The target is the cyclic nucleotide-gated potassium channel of Methyloligella halotolerans, or the portion of it given here: MITWGNVARVPLFDSLQAVEIAEVCRLLYARHFPAGAPIISAGDSGSAMYIIESGEAVAEHGDDLREPLGPGDFFGEAALLEHRRHKSDVVATSPCRIYVLDSVALAQLGRRHPELLRAIREVAKERRRDVPEDRRQTPKQET

The starting binder is a nanobody, numbered sequentially along its chain: DVQLQASGGGSVQAGGSLRLSCVASQNSFRLVIMGWYRQVPGSQRERVALILDGRAQYAGSVEGRFTISRDNAKNSIYLQMNNLKPEDSAVYYCRALYRRFYWGQGTQVTVSS

Predicted starting complex, target first:
């Protein structure tokens, strides 16, 4: 199902060596979504992040804000990292093959490659700045 | 919303040098990952260099000859290519991560023997 070659082409993993790509392959599984299918619905629990291997999707934010996503792009990371519900819909606009990285797998990736986890966090921060305030949940802070 | 413009390609004799530039739009000062890639016709794009977490990494075939750098004040990334070889001939692309991955238009590099 998942091949080393396809995972190696994911841009997020460009810094990884061949053996590290093999390790990542064991952390992922693949799902298929037909065109029009919801991948994430607003209000769903943040249990995984998603990476597009092939196909096109759109993230739909309130007030008709739409962000196109294509091969190599990832989404769902903010709710996963913040232990919150998703604030946006993501819908396949073509048939999609999607890699899924759940919370356990992301934690393992982050322990081995903290620079990748930091990059994912920075994207989540940039995406949070663009979400309308009334749709943002305040993260709980542990001290 | 992020636009990348790559330039600096051209023709050069083997052993020569070129400097590629990639300018990100003024709205995108917080690029997370930045890199250079190259492609010859009929092949897949090859990673050449990237900056991740403030550190540069290189493909083995260019290490010691190419240098990636970033100028945050000019919102630009550069690829200094020294001691060029005919096998470095390709279309070179820049790519950056901001909210998603964005690609620049390619710039042709041709190295004559």
């Amino acid at each position: 199902m998942i091949t080393w070659g396809n995972v190696a082409r994911v841009p997020l993993f460009d810094s990884l060596q061949a053996v590290e790509i093999a390790e990542v392959c064991r952390l992922l599984y693949a799902r298929h979504f037909p065109a029009g299918a919801p991948i994430i619905s607003a209000g769903d629990s943040g249990s995984a992040m998603y990476i597009i291997e092939s196909g096109e999707a759109v993230a739909e934010h309130g007030d008709d804000l739409r962000e196109p996503l294509g091969p190599g792009d990832f989404f769902g990371e903010a709710a996963l990292l913040e232990h919150r519900r998703h604030k946006s819909d993501v819908v396949a606009t073509s048939p999609c093959r999607i890699y899924v990285l759940d919370s356990v797998a992301l934690a393992q990736l982050g322990r081995r490659h903290p620079e990748l986890l930091r990059a994912i966090r920075e994207v989540a921060k940039e995406r949070r700045r663009d979400v309308p305030e009334d749709r943002r949940q305040t993260p709980k802070q542990e001290t | 919303d992020v636009q990348l413009q790559a330039s600096g390609g051209g023709s050069v004799q083997a052993g020569g040098s070129l400097r590629l530039s990639c300018v990100a739009s003024q709205n995108s000062f917080r690029l997370v990952i930045m890199g250079w890639y190259r492609q010859v016709p009929g092949s897949q794009r090859e990673r050449v260099a990237l900056i991740l977490d403030g550190r540069a990494q290189y493909a083995g075939s260019v290490e010691g000859r190419f240098t990636i750098s970033r100028d945050n004040a000019k919102n630009s990334i550069y690829l200094q290519m020294n001691n060029l070889k005919p096998e470095d001939s390709a279309v070179y692309y820049c790519r950056a991560l901001y909210r998603r991955f964005y690609w620049g238009q390619g710039t042709q590099v041709t190295v004559s023997s």

Every structure and every change in binding below comes from computation, and none has been measured.

The first trial is R100V, in the binder's CDR3 loop. Arg100 lies against a strand of the target, where it forms a salt bridge with Asp73, hydrogen bonds to the backbone of Pro68, and rests on Leu69 and Asp73. In the prediction, the edit seems to hurt binding, so the starting design remains the current lead. Val100 keeps only the packing against Asp73. Arginine combines a long stem with a charged tip that donates hydrogen bonds, and a short side chain probably suffers here because it offers neither the reach nor the charge.

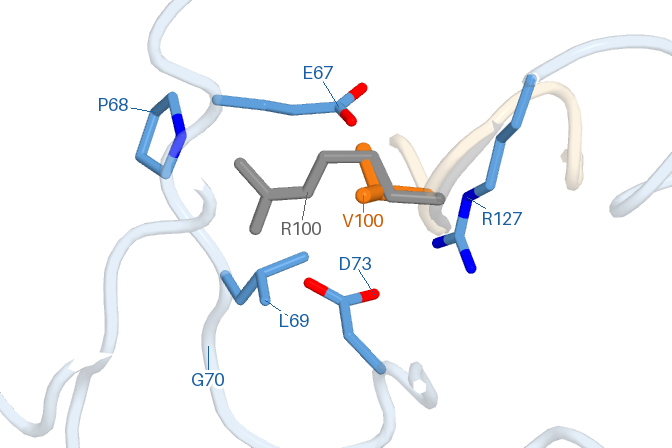
R100V beside the target's Pro68, Leu69 and Asp73, with the old side chain in gray, the new one in orange and target residues in blue. These views use one predicted model apiece and draw its polar contacts as dashes; the text goes by what most predictions agree on, which may be fewer bonds.

Next door in CDR3 comes F101W. The binder's Phe101 sits against the target's Pro11, while its backbone hydrogen bonds to Asp73. Predicted affinity worsens sharply, and the edit is dropped. Trp101 keeps those contacts, and it also touches the target's Gly72 and hydrogen bonds to that residue's backbone, so the contacts alone do not explain the loss. The site may be closely fitted to a phenyl ring, leaving the larger indole to squeeze in at a cost.

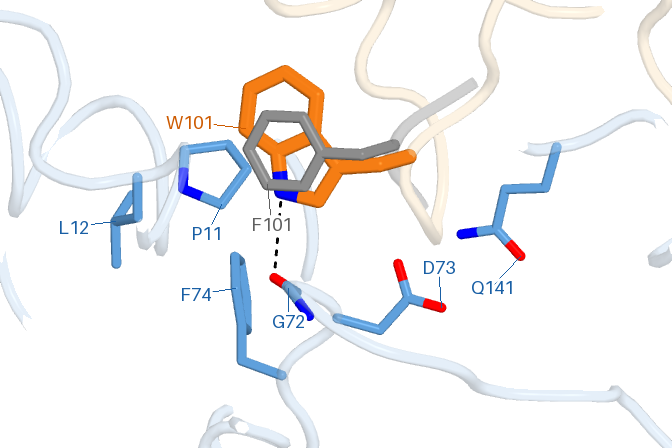
F101W with the target's Pro11, Leu12, Gly72, Asp73 and Phe74.

L52Y moves to CDR2, where the binder's Leu52 leans on Glu115 in a target helix. The likely effect is that binding gets much weaker, and the current lead stands. The modelling finds no reliable placement for this nanobody on the target, so there are no new contacts to inspect. A plausible reading is that tyrosine's long, rigid ring is too bulky for a spot so near the helix.

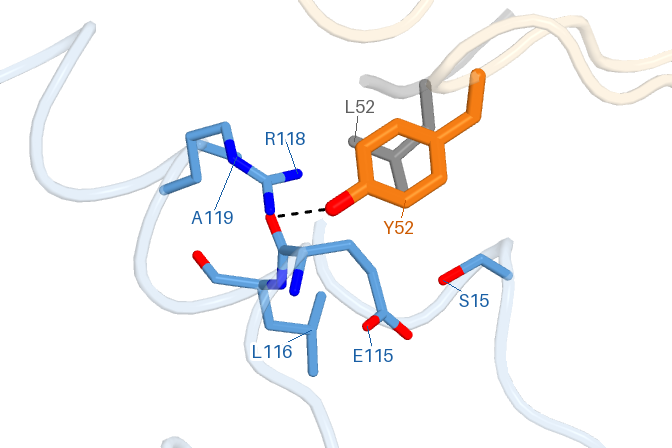
L52Y near the target's Ser15, Glu115, Leu116, Arg118 and Ala119.

R30L is an edit in CDR1. The binder's Arg30 lies along the target's Glu126 and forms a salt bridge with it, though it also comes close to the like-charged Lys125. The edit appears to harm predicted binding and is set aside. Leu30 makes no lasting contact with the target. Removing the positive charge should ease any repulsion from Lys125, but the attraction to Glu126 seems to be worth more than that relief.

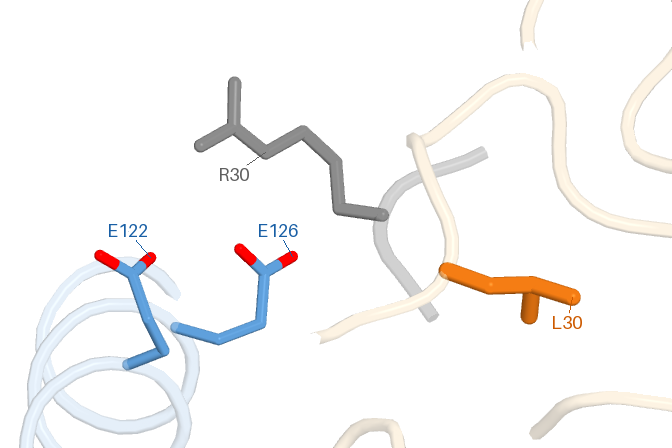
R30L opposite the target's Glu122 and Glu126.

D53V returns to CDR2, where the binder's Asp53 touches the target's Glu115 and pairs with Arg118 in a salt bridge. Computed affinity falls a long way, so Asp53 stays. The valine variant has no dependable bound arrangement. Valine cannot balance the charge of Arg118, and losing that pairing is the simplest explanation. Its branched shape might also suit the loop less well, since aspartate tolerates backbone angles that valine resists.

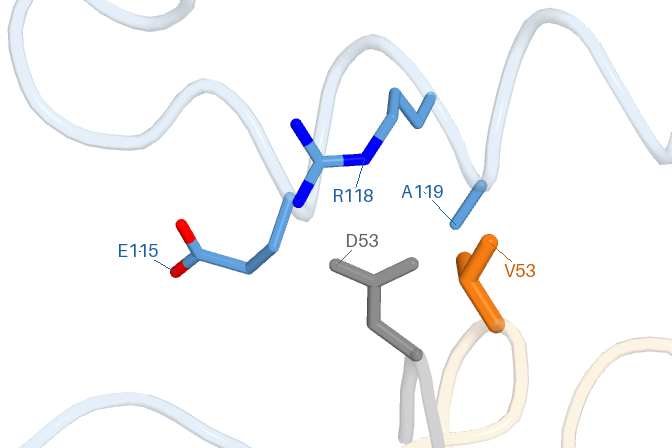
D53V with the target's Glu115, Arg118 and Ala119.

L97E changes a CDR3 residue that nestles against the target's Phe74, on a strand, and Val123, on the helix. Binding is expected to become far weaker, and the current lead is unchanged. The prediction no longer settles on a convincing complex. The edit presumably gives up leucine's fit against these nonpolar side chains. It also asks a carboxylate to shed its water in a place where neither neighbour can repay that cost.

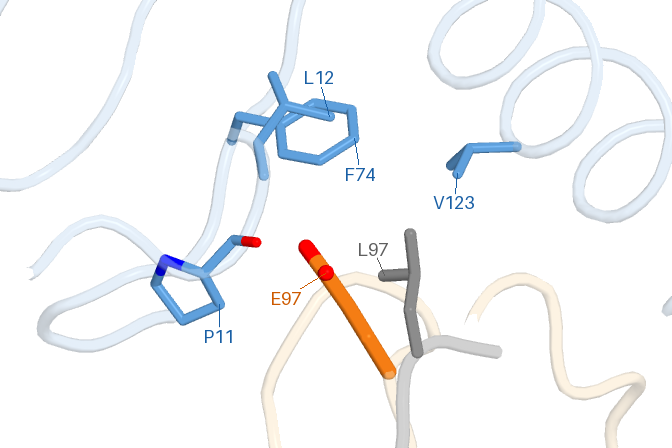
L97E among the target's Pro11, Leu12, Phe74 and Val123.

L97I tests the same binder position, again replacing the leucine that touches the target's Phe74 and Val123. This edit seems to damage predicted binding severely, and it is discarded. Once more, no trustworthy pose emerges. Isoleucine has the same atoms as leucine and is just as nonpolar, but it branches one carbon nearer the backbone. That suggests the site selects for shape, and that hydrophobicity alone is not enough.

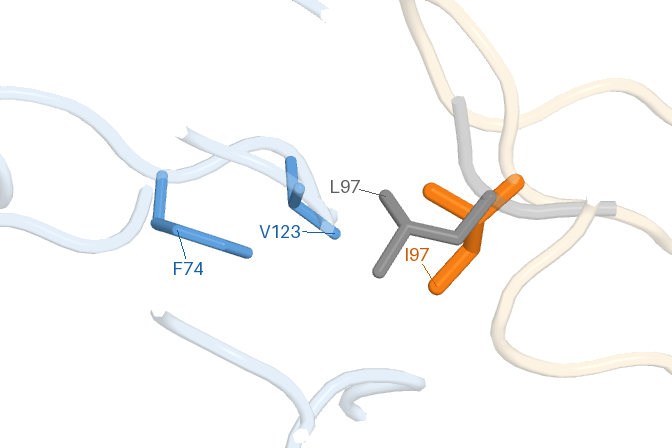
L97I with the target's Phe74 and Val123.

R30G removes the CDR1 side chain that bridges to the target's Glu126 and passes near Lys125. Modelled affinity drops steeply, so Arg30 is retained. Gly30 only grazes Glu126. As with leucine, the salt bridge is gone, which probably accounts for part of the loss. Glycine also lets the backbone move more freely, and a floppier loop could explain why this edit fares worse than R30L.

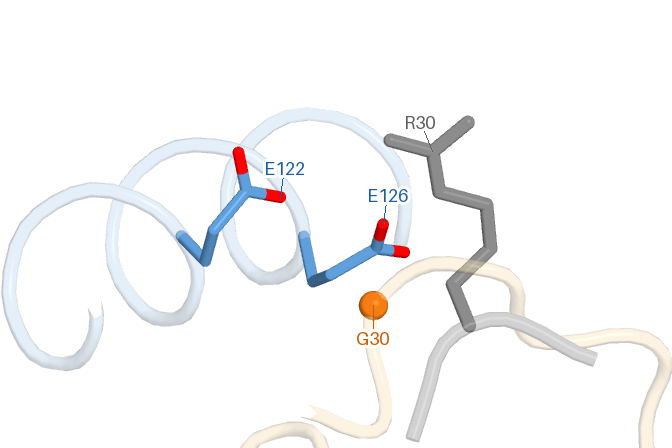
R30G opposite the target's Glu122 and Glu126.

F29V alters the neighbouring CDR1 residue, Phe29, which has no consistent contact with the target. The expected effect is stronger binding, and the F29V design becomes the current lead. Val29 has no consistent contact either, so nothing at the interface directly explains the gain. The smaller side chain may change how CDR1 sits against the rest of the nanobody, and with it how the loop meets the target, but this is conjecture.

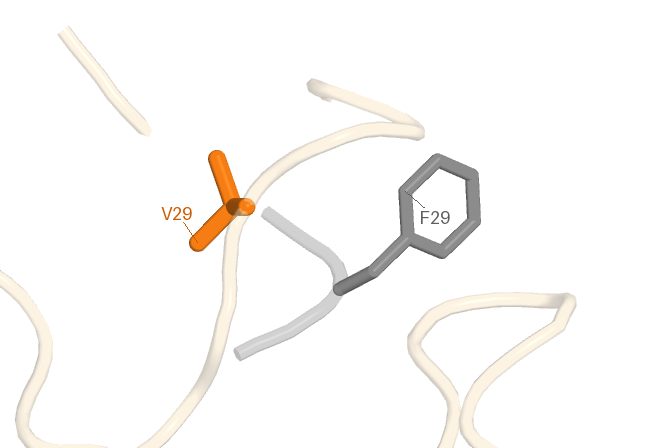
F29V, with no target residue near enough to be drawn.

R99K is made in CDR3 of the new lead. The binder's Arg99 forms salt bridges with the target's Glu67 and Asp130, hydrogen bonds to the backbone of Glu126, and lies against Arg127 and Asp130. Its own backbone bonds to Arg127. The edit seems to make little difference to predicted binding, and the current lead keeps its arginine. Lys99 preserves the Asp130 salt bridge and the backbone bond to Arg127, and it rests on Glu126 and Arg127. It gives up the Glu67 bridge and the bond to the Glu126 backbone. A long, positive side chain that reaches Asp130 is apparently sufficient.

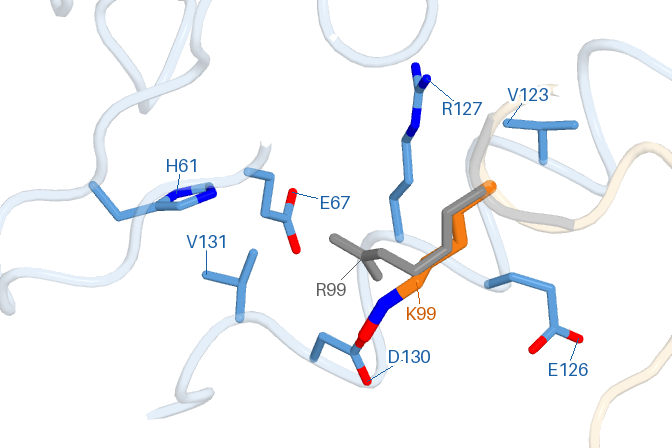
R99K with the target's Glu67, Glu126, Arg127 and Asp130.

L97W revisits the CDR3 leucine, which still sits against the target's Phe74 and Val123 in the current lead. Predicted affinity is greatly reduced, and the edit is not kept. No credible bound pose is found, perhaps because the broad indole cannot fit between strand and helix. A charged residue, an isomer and a large aromatic have now all fared badly here, which points to a need for leucine's particular size and shape.

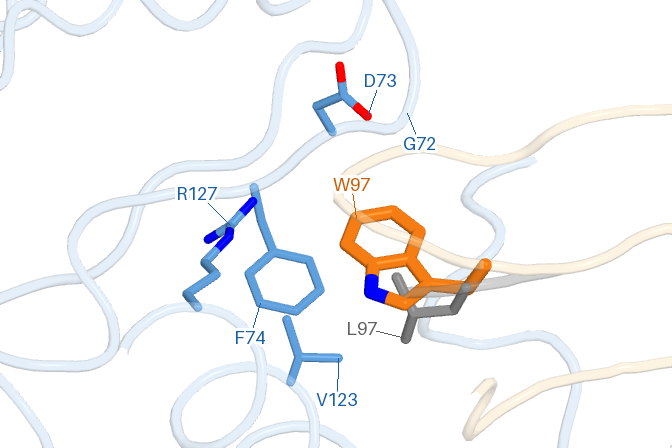
L97W with the target's Gly72, Asp73, Phe74, Val123 and Arg127.

F101L replaces the CDR3 ring that, in the current lead, touches the target's Pro11 and Gly72 while its backbone bonds to Asp73. The computed result is much weaker binding, so Phe101 stays. Leu101 holds on to Pro11 and the backbone bond but loses Gly72. Other contacts go too: the binder's Ile33 no longer packs against the target's Ala119, nor Arg100 against Leu69 and Asp73. With both a larger and a smaller side chain doing poorly, phenylalanine seems to be the fit that keeps the surrounding interface seated.

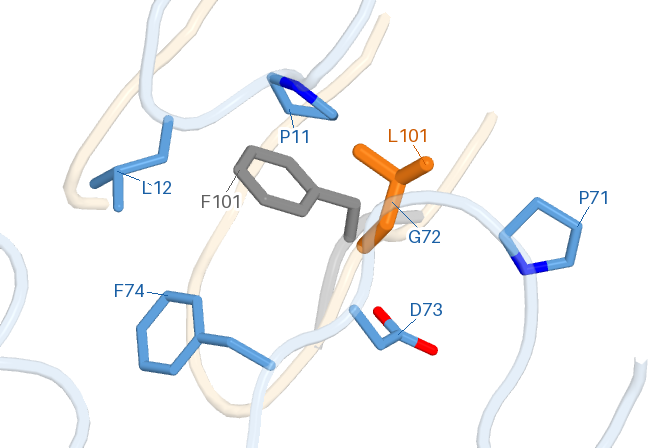
F101L with the target's Pro11, Leu12, Gly72, Asp73 and Phe74.

V32I is in CDR1, where the binder's Val32 meets Ala119 and Glu122 on the target helix. The edit appears to help predicted binding, and the F29V/V32I design becomes the current lead. Ile32 keeps both contacts and extends to the target's Val123. Isoleucine retains valine's branch near the backbone and adds a carbon, so it probably covers more of the helix's nonpolar face without disturbing the loop.

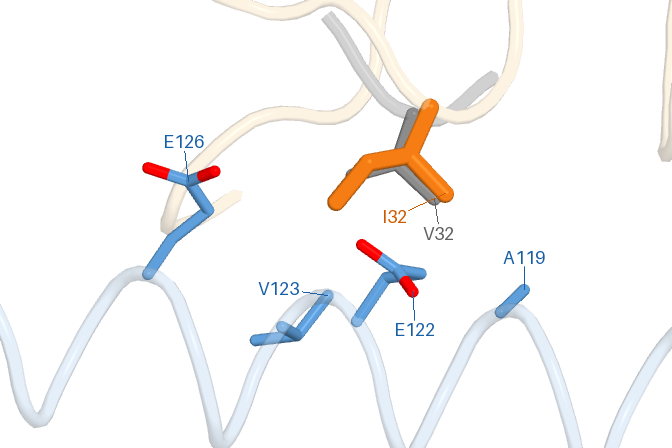
V32I with the target's Ala119, Glu122, Val123 and Glu126.

L50F changes the CDR2 residue that lies against Asp14 and Ser15, in a loop of the target. Affinity is predicted to decline, and the current lead is kept. Phe50 touches the same residues, so the contacts give no clear cause. These small, polar partners may offer an aromatic ring little in return for the extra room it needs.

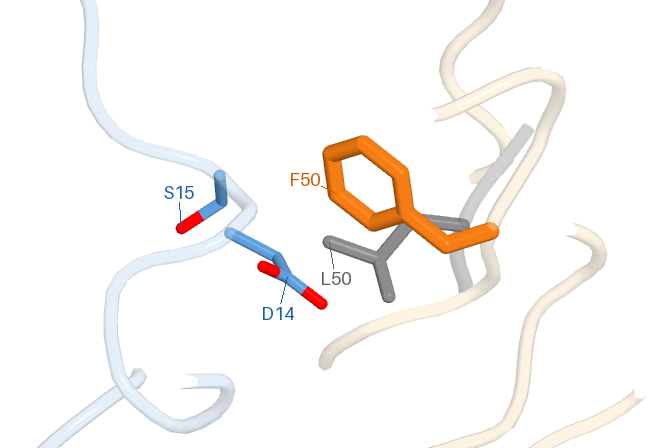
L50F with the target's Asp14 and Ser15.

L52I replaces the CDR2 leucine that rests on the target's Glu115. Binding is expected to be about as strong as before, and the current lead keeps Leu52. Ile52 rests on Glu115 too. This site seems to accept either branching pattern at the same volume. The identical swap was very costly in the prediction at binder position 97, so whether an edit is conservative depends on its surroundings.

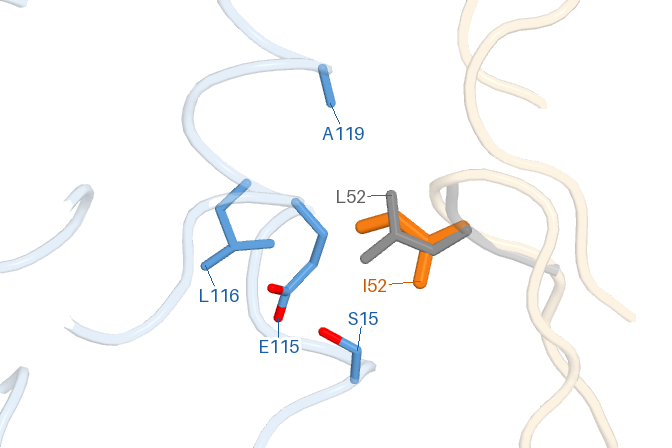
L52I with the target's Ser15, Glu115, Leu116 and Ala119.

L52Y is now tried on the F29V/V32I lead, where Leu52 still contacts the target's Glu115. The edit again seems to hurt predicted binding badly and is dropped. This time there is a pose to examine. Tyr52 touches Glu115 and Ala119 and hydrogen bonds to the Ala119 backbone, while the binder's Asp53 loses its packing against Glu115. The ring may be pushing its neighbour away from the helix, which would fit a site that tolerates isoleucine but has little spare room. As with F101W, a new hydrogen bond does not guarantee a better design.

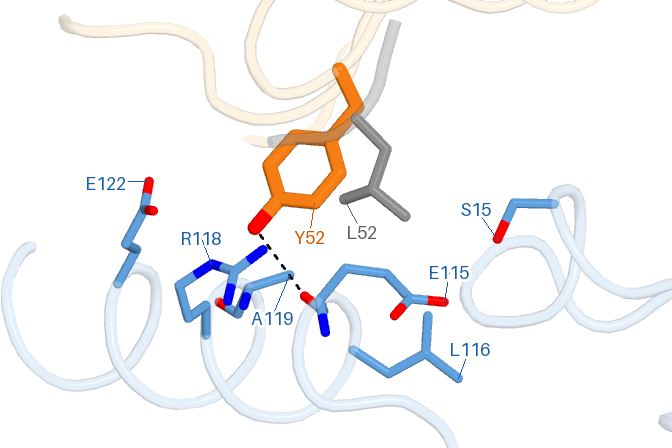
L52Y with the target's Glu115, Leu116, Arg118, Ala119 and Glu122.

R100S replaces the CDR3 arginine that bridges to the target's Asp73, bonds to the Pro68 backbone and lies on Leu69. Modelled affinity worsens, and the current lead stands. Ser100 makes only glancing contact with the target's Glu67, Pro68, Leu69, Asp73 and Arg127. Polar serine and nonpolar valine both fall short, which supports the idea that this position depends on arginine's length and charge.

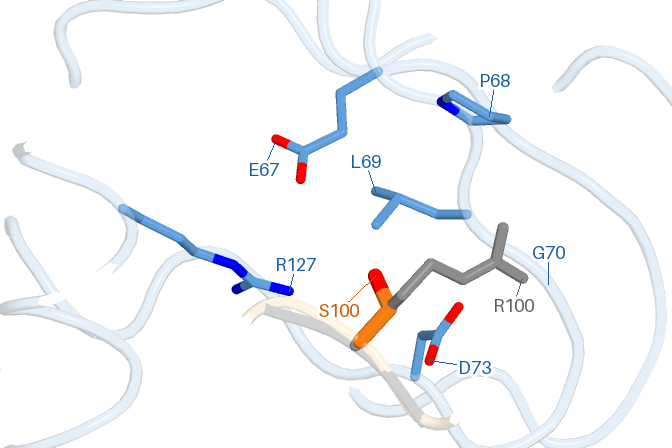
R100S with the target's Glu67, Pro68, Leu69, Asp73 and Arg127.

The best design overall carries F29V/V32I. It is predicted to bind better than the starting nanobody, and its interface is modelled with confidence: DVQLQASGGGSVQAGGSLRLSCVASQNSVRLIIMGWYRQVPGSQRERVALILDGRAQYAGSVEGRFTISRDNAKNSIYLQMNNLKPEDSAVYYCRALYRRFYWGQGTQVTVSS

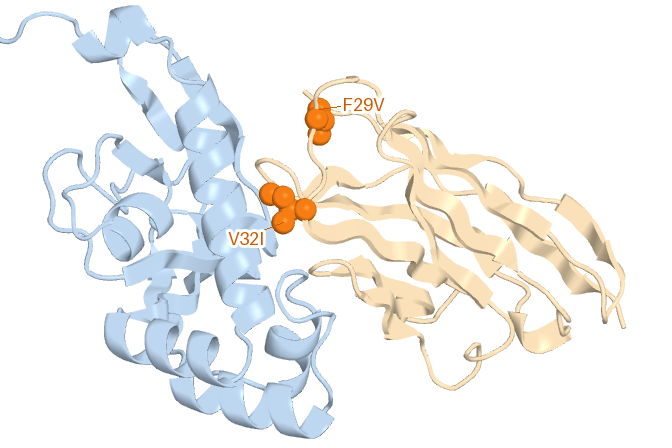
The whole final complex, with the target in pale blue, the binder in pale orange and the side chains changed by F29V/V32I as orange spheres.

Against this target, the predictions favor closely fitted nonpolar side chains accompanied by well-placed charges. In the final model, the binder's Leu97 meets the target's Val123, and Phe101 lies against Pro11, Leu12, Gly72 and Phe74. Every replacement tried at either position carries a large predicted cost. Along the target helix, the predictions prefer isoleucine at binder position 32, where it reaches Val123, and accept leucine or isoleucine at 52. Valine is favored over phenylalanine at 29, for reasons the contacts do not reveal.

Among the charges, the predictions favor the binder's Arg30 opposite the target's Glu126, Asp53 opposite Arg118, and Arg100 opposite Asp73, with either arginine or lysine at 99 to reach Asp130. The binder's Tyr37, Arg47 and Arg95 also gather around the target's Asp14, though no trial tests their importance. The edits to avoid, on this computed evidence, are those that remove these tested charges, alter the shape at 97 or 101, or put an aromatic ring at 50 or 52.